A nanobody against a Nitrospirota ATPase, one swap at a time

The starting design was a nanobody of 118 residues that sat against a mostly helical surface of an ATPase from a Nitrospirota bacterium. Structures and effects alike were judged by computer prediction, and nothing was measured in a lab.

The target sequence, which may be one domain of the protein: MFIRLIAPESLHLGFASAGVECIPVETAQDAWPVIAESIAQPDLAILLIATTIAEPWRAELEQVQASRAFPLILEIPDLAHEPPRGADILSSLMTRFGLKV

The starting design: QVQLQESGGGLVQPGGSLRLSCAASGSISSNSVVGWYRQVPGKERELVATIVPPDFTTFADSARGRFTISRGNAKNTVYLQMNNLKPEDTAVYYCWSVEKGPGRRITWGQGTQVTVSS

Predicted structure:
């Protein structure tokens, strides 16, 4: 199983270094086909979506989450100051969900 | 490369029904995501419905309960059944598909006009 990030390319640094598959999407309006294709992937454990990309699709994402255990869908916020590295965010998520080995 | 062509649009009274068809020039894989968008001129596109393989469907709030989406048996057709149509459903309806894989290429149809008016 793998982890994917759908976000503007500017947010990819650190996530890609941590082994997260990063898909560039710059506008929320055009994001749904990419999100839906990601959800169709049988081996996807976690789908990370930038808040600015996810916002117009929350109702559709709720429908997905109501019908499936996987992927777990999490929003990545856009920080007002120097954001944490993507690896730091990923490590926090892994600890929170007990995924450390 | 797959090309998509919509049909079945037209003028219908409120409360009526239409069935939109989307024909592909080749086969649409059963593993491909397919769906419908609509657009009112001067506004952004709005998602209407999606089939997420293998069999999950999702709908915009405005469409839920009134619309259904399905694939045809020939693997080259997608349908949108629209019931209890309202004036706010008036738009150009576009079908779309996404190829699985690293490119994730999105193919769009040319659109079909639906007008709901008394």
């Amino acid at each position: 199983m793998f982890i994917r990030l759908i976000a503007p390319e500017s947010l990819h640094l650190g996530f890609a270094s941590a082994g997260v598959e990063c898909i560039p999407v710059e506008t929320a309006q055009d994001a749904w086909p990419v999100i839906a294709e990601s959800i169709a992937q049988p081996d996807l454990a976690i789908l990370l979506i930038a808040t600015t990309i996810a916002e117009p699709w929350r109702a559709e994402l709720e429908q997905v989450q109501a019908s499936r255990a996987f992927p777990l869908i999490l929003e990545i916020p856009d920080l007002a100051h120097e954001p944490p590295r993507g690896a730091d965010i990923l490590s926090s998520l892994m600890t929170r969900f007990g995924l450390k080995v | 490369q797959v090309q998509l062509q919509e049909s079945g649009g037209g003028l219908v009274q409120p409360g009526g029904s239409l069935r939109l068809s989307c024909a592909a020039s080749g086969s649409i894989s059963s593993n491909s995501v397919v769906g419908w968008y609509r657009q009112v001129p001067g506004k952004e596109r709005e998602l209407v419905a999606t089939i997420v393989p293998p069999d999950f469907t999702t709908f915009a709030d405005s469409a839920r309960g009134r619309f259904t989406i399905s694939r045809g048996n020939a693997k080259n057709t997608v349908y949108l059944q629209m019931n209890n149509l309202k004036p706010e459903d008036t738009a150009v309806y576009y079908c779309w598909s996404v190829e699985k894989g690293p490119g994730r290429r999105i193919t769009w149809g040319q659109g079909t006009q639906v007008t709901v008016s008394s």

Residue numbers run sequentially along each chain and follow no antibody scheme. Of the binder's three recognition loops, CDR2 and CDR3 made most of the contact. In CDR2, T50 formed a hydrogen bond with target W32, V52 lay against target I39 and A40, and F56 and T58 met the helix carrying target Q63. In CDR3, W96, V98 and I106 gathered around target P33. CDR1 set V33 against target A36 and E37. The framework took part too, with L47 resting on target W32, W57 and E60, and R45 forming a salt bridge with target D30.

Each step made one swap in the best design so far, called the parent, and was compared with it.

Step 1 was R104L, in CDR3, and for this variant the expected binding was on par with the parent's. The arginine had leaned on target E37 while lying near the like charge of target R4. Leucine removed that charge and lay against target I23, V34 and E37. Elsewhere, binder Y37 and R45 gained hydrogen bonds to target Q29, and binder V52 lost contact with target I39. These changes brought no net benefit, so the parent stayed.

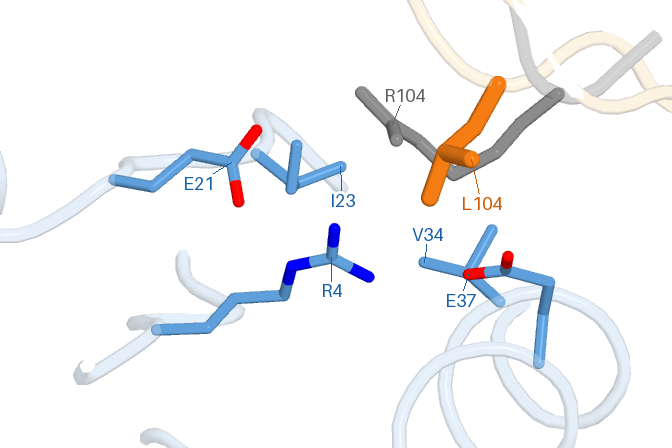
R104L beside target R4, E21, I23, V34 and E37, with the old side chain gray, the new one orange and the target's residues blue. Throughout, dashed lines are the polar contacts of just the one model drawn; the text goes by what most predictions agree on, which may be fewer bonds.

Step 2 modified the binder through R104Q, and its predicted affinity held steady. Glutamine kept the contact with target E37, added a hydrogen bond to it and put no charge near target R4. The hydrogen bonds to target Q29 appeared again. A polar replacement thus did no more than a nonpolar one, and it was set aside.

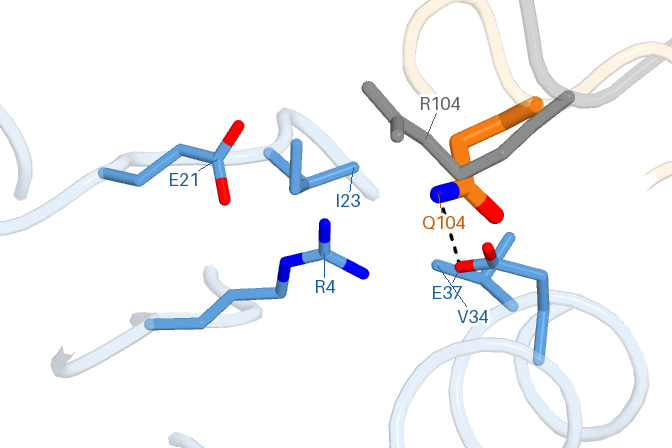
R104Q with target R4, E21, I23, V34 and E37.

In the W96G variant of step 3, modelled recognition of the target was about equal to the parent's. The CDR3 tryptophan had covered target W32 and P33, whereas glycine made no lasting contact, and binder V33 also came away from target E37. The contacts did not explain why so large a ring could go at no cost, though the result suggested that it contributed little on balance. The parent was kept.

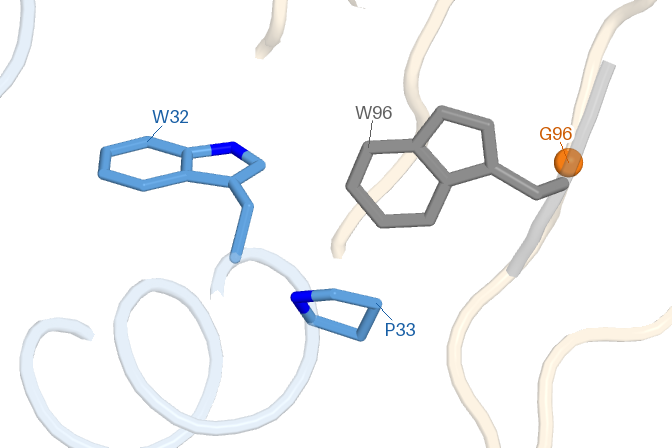
W96G with target W32 and P33.

Step 4 was T50K, in CDR2, and the prediction read as a large loss for binding. Threonine had formed a hydrogen bond with target W32, but with lysine the binder could not be placed reliably on the target, so there were no new contacts to interpret. A long, charged side chain probably fitted poorly where a short, neutral one had sat against an aromatic ring. The swap was dropped.

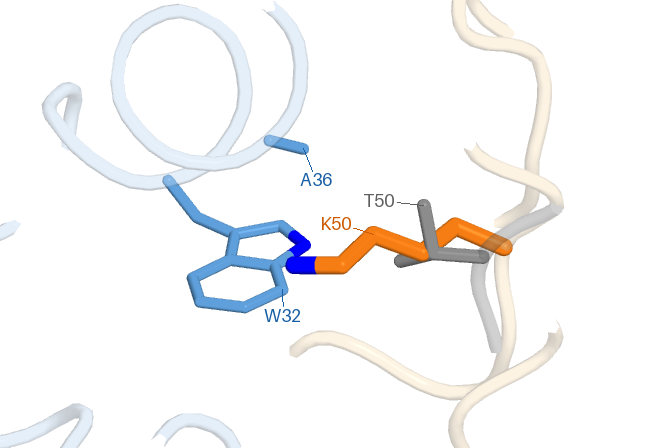
T50K, with the variant laid onto the parent's pose, beside target W32 and A36.

The binder with W96T, in step 5, was predicted to bind less avidly than the parent. Threonine kept neither of the tryptophan's contacts with target W32 and P33. Glycine had lost them without penalty, however, so that loss alone could not be the reason. Here CDR2 also loosened, with binder V52 leaving target I39 and binder F56 leaving target Q63. The branched threonine may have disturbed how the binder was seated, and it was not kept.

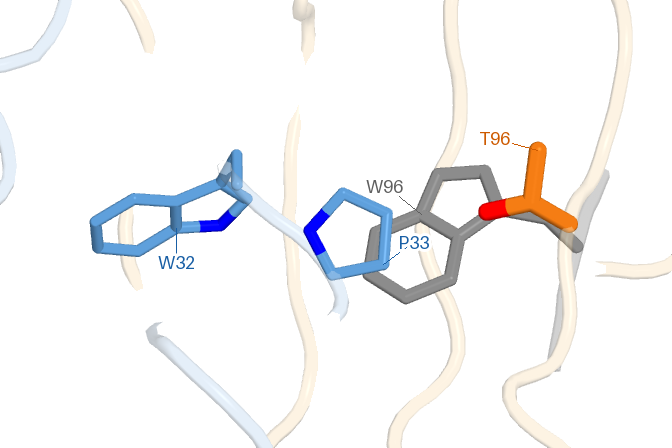
W96T with target W32 and P33.

When K100E was introduced into CDR3 in step 6, computed binding stayed about the same. Lysine had only grazed target E37 and Q41, and glutamate grazed Q41 alone. Binder R104 gained a salt bridge with target E21, while binder V33 lost contact with target E37. Position 100 seemed too peripheral for even a charge reversal to matter, and the lysine remained.

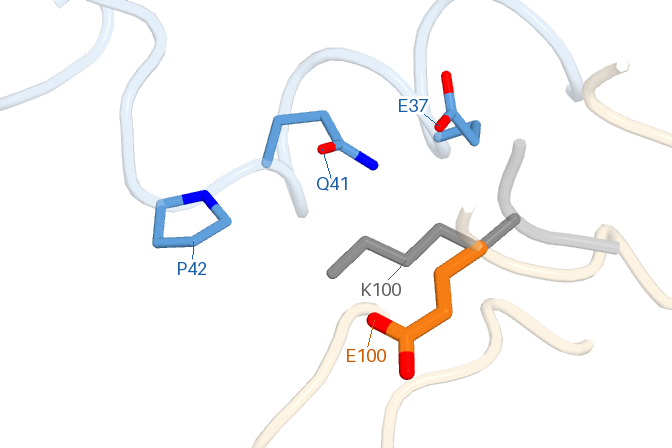
K100E with target E37, Q41 and P42.

For the T50Y variant of step 7, expected binding was far weaker than the parent's. Where threonine had made its hydrogen bond to target W32, tyrosine gave no trustworthy arrangement of the complex. Both carry a hydroxyl, but tyrosine holds it at the far end of a bulky ring. Because this swap added no charge, size looked like a plausible problem shared with lysine. T50 stayed.

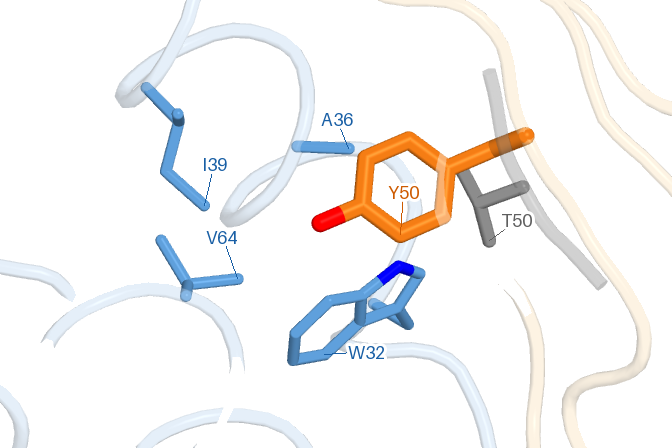
T50Y with target W32, A36, I39 and V64.

Step 8 altered CDR2 through F59A, and predicted affinity was essentially unchanged. Phenylalanine had formed a backbone hydrogen bond with target Q63, and alanine formed the same one. Such a bond can survive a change of side chain, which probably explained why the ring was dispensable. With nothing gained, the swap was not carried forward.

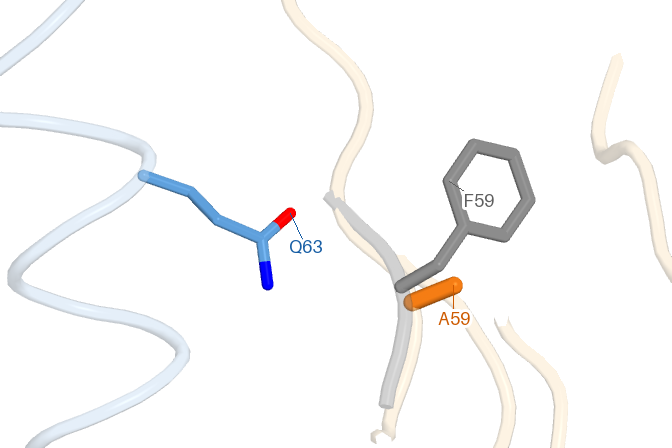
F59A with target Q63.

In the F56L variant of step 9, modelled recognition improved over the parent's. This CDR2 phenylalanine had rested on target Q63, V64 and S67, whereas leucine sat against target V64 and R68. Nearby, binder V52 gained a backbone hydrogen bond to target R68, and binder T58 reached target E60. Leucine is smaller and more flexible but still hydrophobic, so it may have let the loop settle more closely along the helix. The F56L design became the parent.

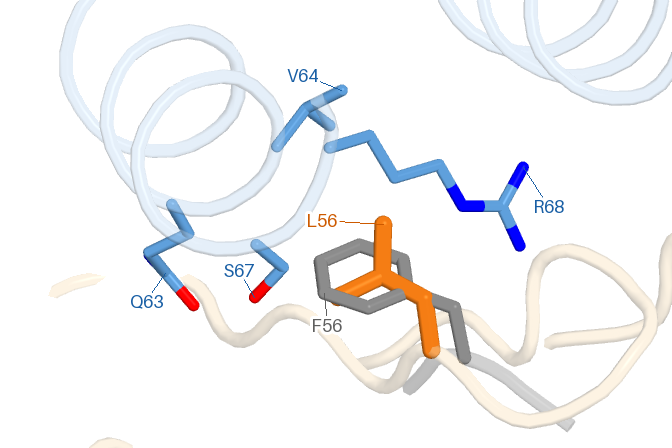
F56L with target Q63, V64, S67 and R68.

Step 10, P54E in CDR2, was a non-event for predicted binding. Proline had only brushed target R68, and glutamate did the same, forming no salt bridge despite its opposite charge. Binder L56 picked up target S67, while binder V52 lost its backbone hydrogen bond to target R68. Placing opposite charges near each other was not enough to pair them, and the proline was kept.

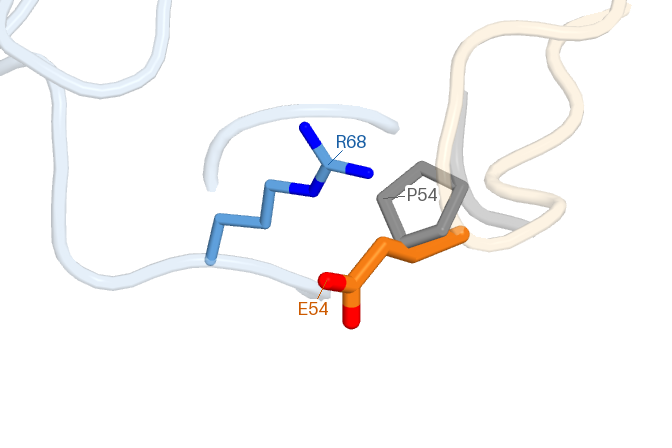
P54E with target R68.

With V98A, in step 11, the binder was expected to hold the target less tightly than the parent did. The CDR3 valine had fitted against target P33 and E37, but alanine scarcely reached P33. Binder T58 also lost contact with target E60. The simplest reading was that valine filled a space on the helix surface that alanine left open, and the swap was discarded.

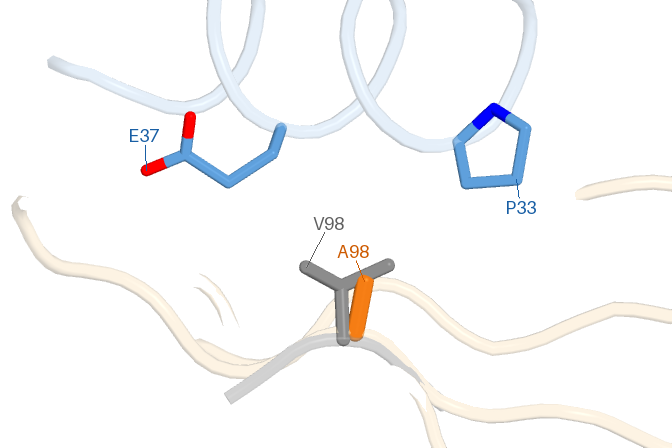
V98A with target P33 and E37.

When T50E was introduced in step 12, computed binding weakened sharply. In place of a complex with threonine bonded to target W32, there was again no dependable placement of the binder. Positive, aromatic and negative replacements had now all fared badly, and all were larger than threonine. That pointed to limited room, a need for the hydrogen bond, or both. The parent stayed.

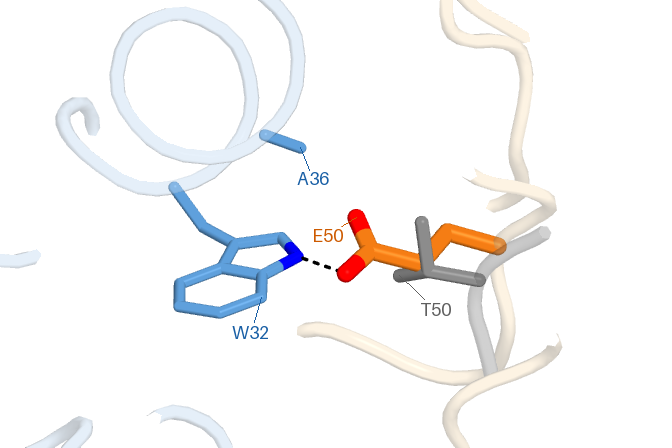
T50E with target W32 and A36.

For the R104M variant of step 13, expected binding was level with the parent's. In this parent, arginine touched target I23 and E37 and remained near target R4. Methionine lay against target V34 and E37, and binder T58 lost target E60. That same loss had accompanied V98A, so its harmlessness here hinted that the earlier penalty came from the valine's own contacts. The swap was not kept.

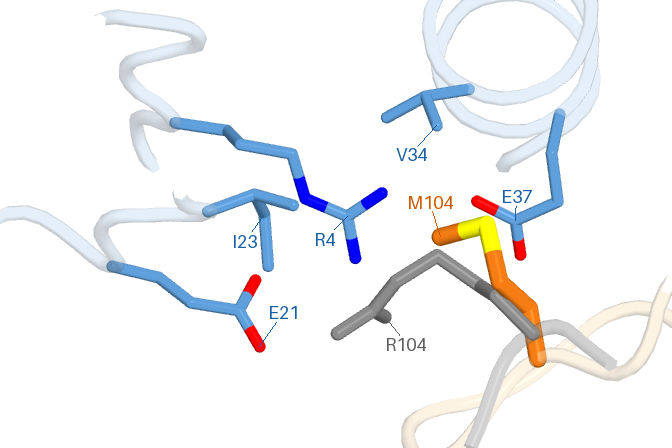
R104M with target R4, E21, I23, V34 and E37.

Step 14 modified CDR2 through T58I, and predicted affinity rose. Threonine had touched target E60 and Q63, and isoleucine kept both while extending to target W32 and V64. The two side chains branch in the same way, but isoleucine has an ethyl group in place of the hydroxyl. That extra nonpolar surface probably filled a hydrophobic space between the target's tryptophan and valine. The new parent carried F56L and T58I.

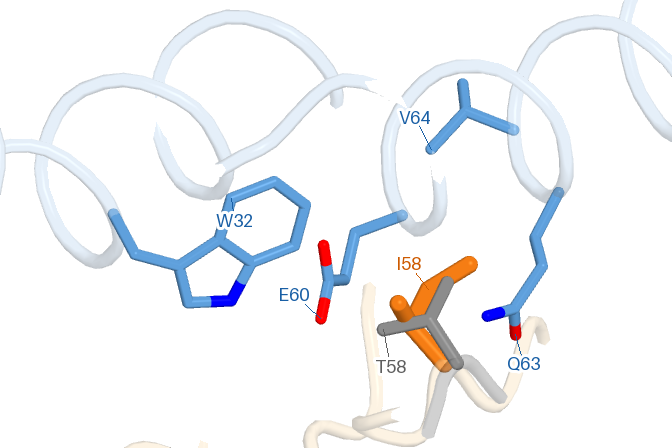
T58I with target W32, E60, Q63 and V64.

In the R104S variant of step 15, modelled recognition roughly matched the parent's. Serine gave up the arginine's contact with target I23 and only skimmed target E37, but it also removed the like charge near target R4. Either those effects cancelled or neither mattered much, and the arginine was retained.

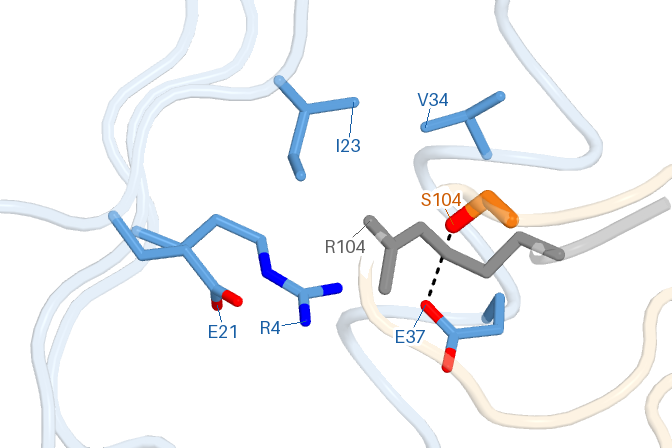
R104S with target R4, E21, I23, V34 and E37.

Step 16, R104D, counted as neither a gain nor a loss for predicted binding. Aspartate gave up the packing against target I23 and E37 and exchanged one like-charge neighbour, target R4, for another, target E37. Binder K100 meanwhile came to rest on target Q41. Tolerance of either charge suggested an exposed position, where water could screen the repulsion. The parent was unchanged.

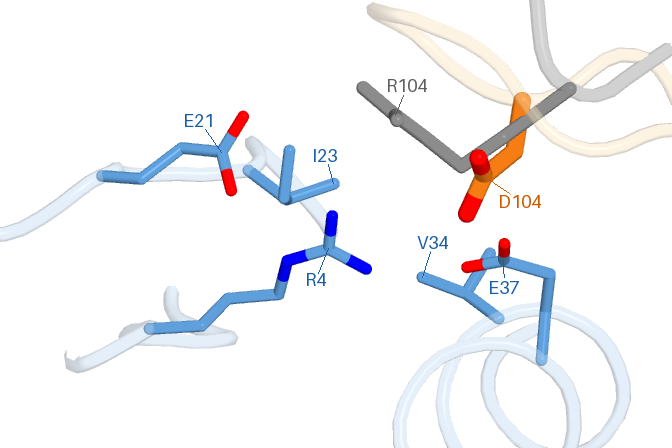
R104D with target R4, E21, I23, V34 and E37.

When S30D was introduced into CDR1 in step 17, computed binding stayed about where it was. Neither serine nor aspartate made a persistent contact with the target, so the added charge presumably had little to act on. This swap was also left behind.

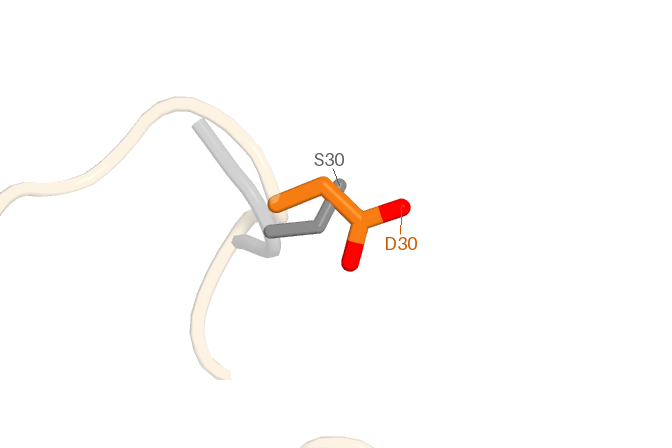
S30D, with no target residue close enough to be drawn.

The binder with W96Y, in step 18, was predicted to bind more avidly than the parent. Tryptophan had lain against target W32 and P33, while tyrosine kept only P33, so the contacts did not explain the gain. Aromatic rings stack well on proline, and perhaps the smaller ring kept that benefit while easing crowding near target W32. This would fit glycine breaking even by losing both benefit and crowding, although threonine would need a separate penalty, possibly from its branching. The swap was kept.

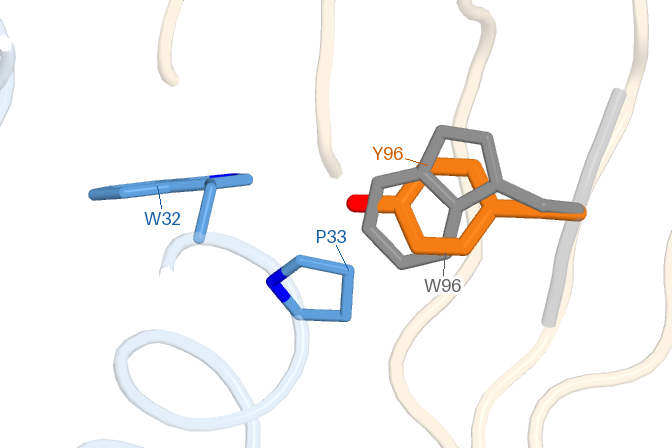
W96Y with target W32 and P33.

The best design overall carried F56L, T58I and W96Y. Its predicted binding was far better than that of the starting design, and its interface was modelled with confidence.

The final sequence: QVQLQESGGGLVQPGGSLRLSCAASGSISSNSVVGWYRQVPGKERELVATIVPPDLTIFADSARGRFTISRGNAKNTVYLQMNNLKPEDTAVYYCYSVEKGPGRRITWGQGTQVTVSS

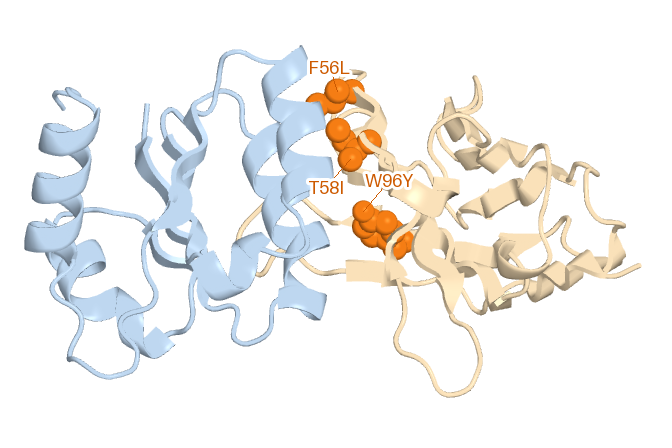
The whole final complex, with the target pale blue, the binder pale orange and the side chains that differ from the start as orange spheres.

Taken together, the predictions favored well-fitted, mostly nonpolar side chains against the target's helices, especially around target W32, P33 and V64. In the binder's CDR2, that meant keeping the small threonine at 50 with its hydrogen bond to target W32, using leucine at 56 against target V64 and R68, and using isoleucine at 58 to span target W32 and V64. In CDR3, it meant tyrosine at 96 and valine at 98, both against target P33. Binder V33, L47, V52, P53 and I106 also lay in the final interface, but they were never varied, so their preferences remained unknown.

The predictions argued most strongly against long or bulky side chains at binder position 50, whatever their charge, and also against threonine at 96 and alanine at 98. They were indifferent to the swaps tried at binder positions 30, 54, 59, 100 and 104. On this target, they favored refining size and shape within the packed part of the interface, and showed no benefit from adjusting charges around its edge.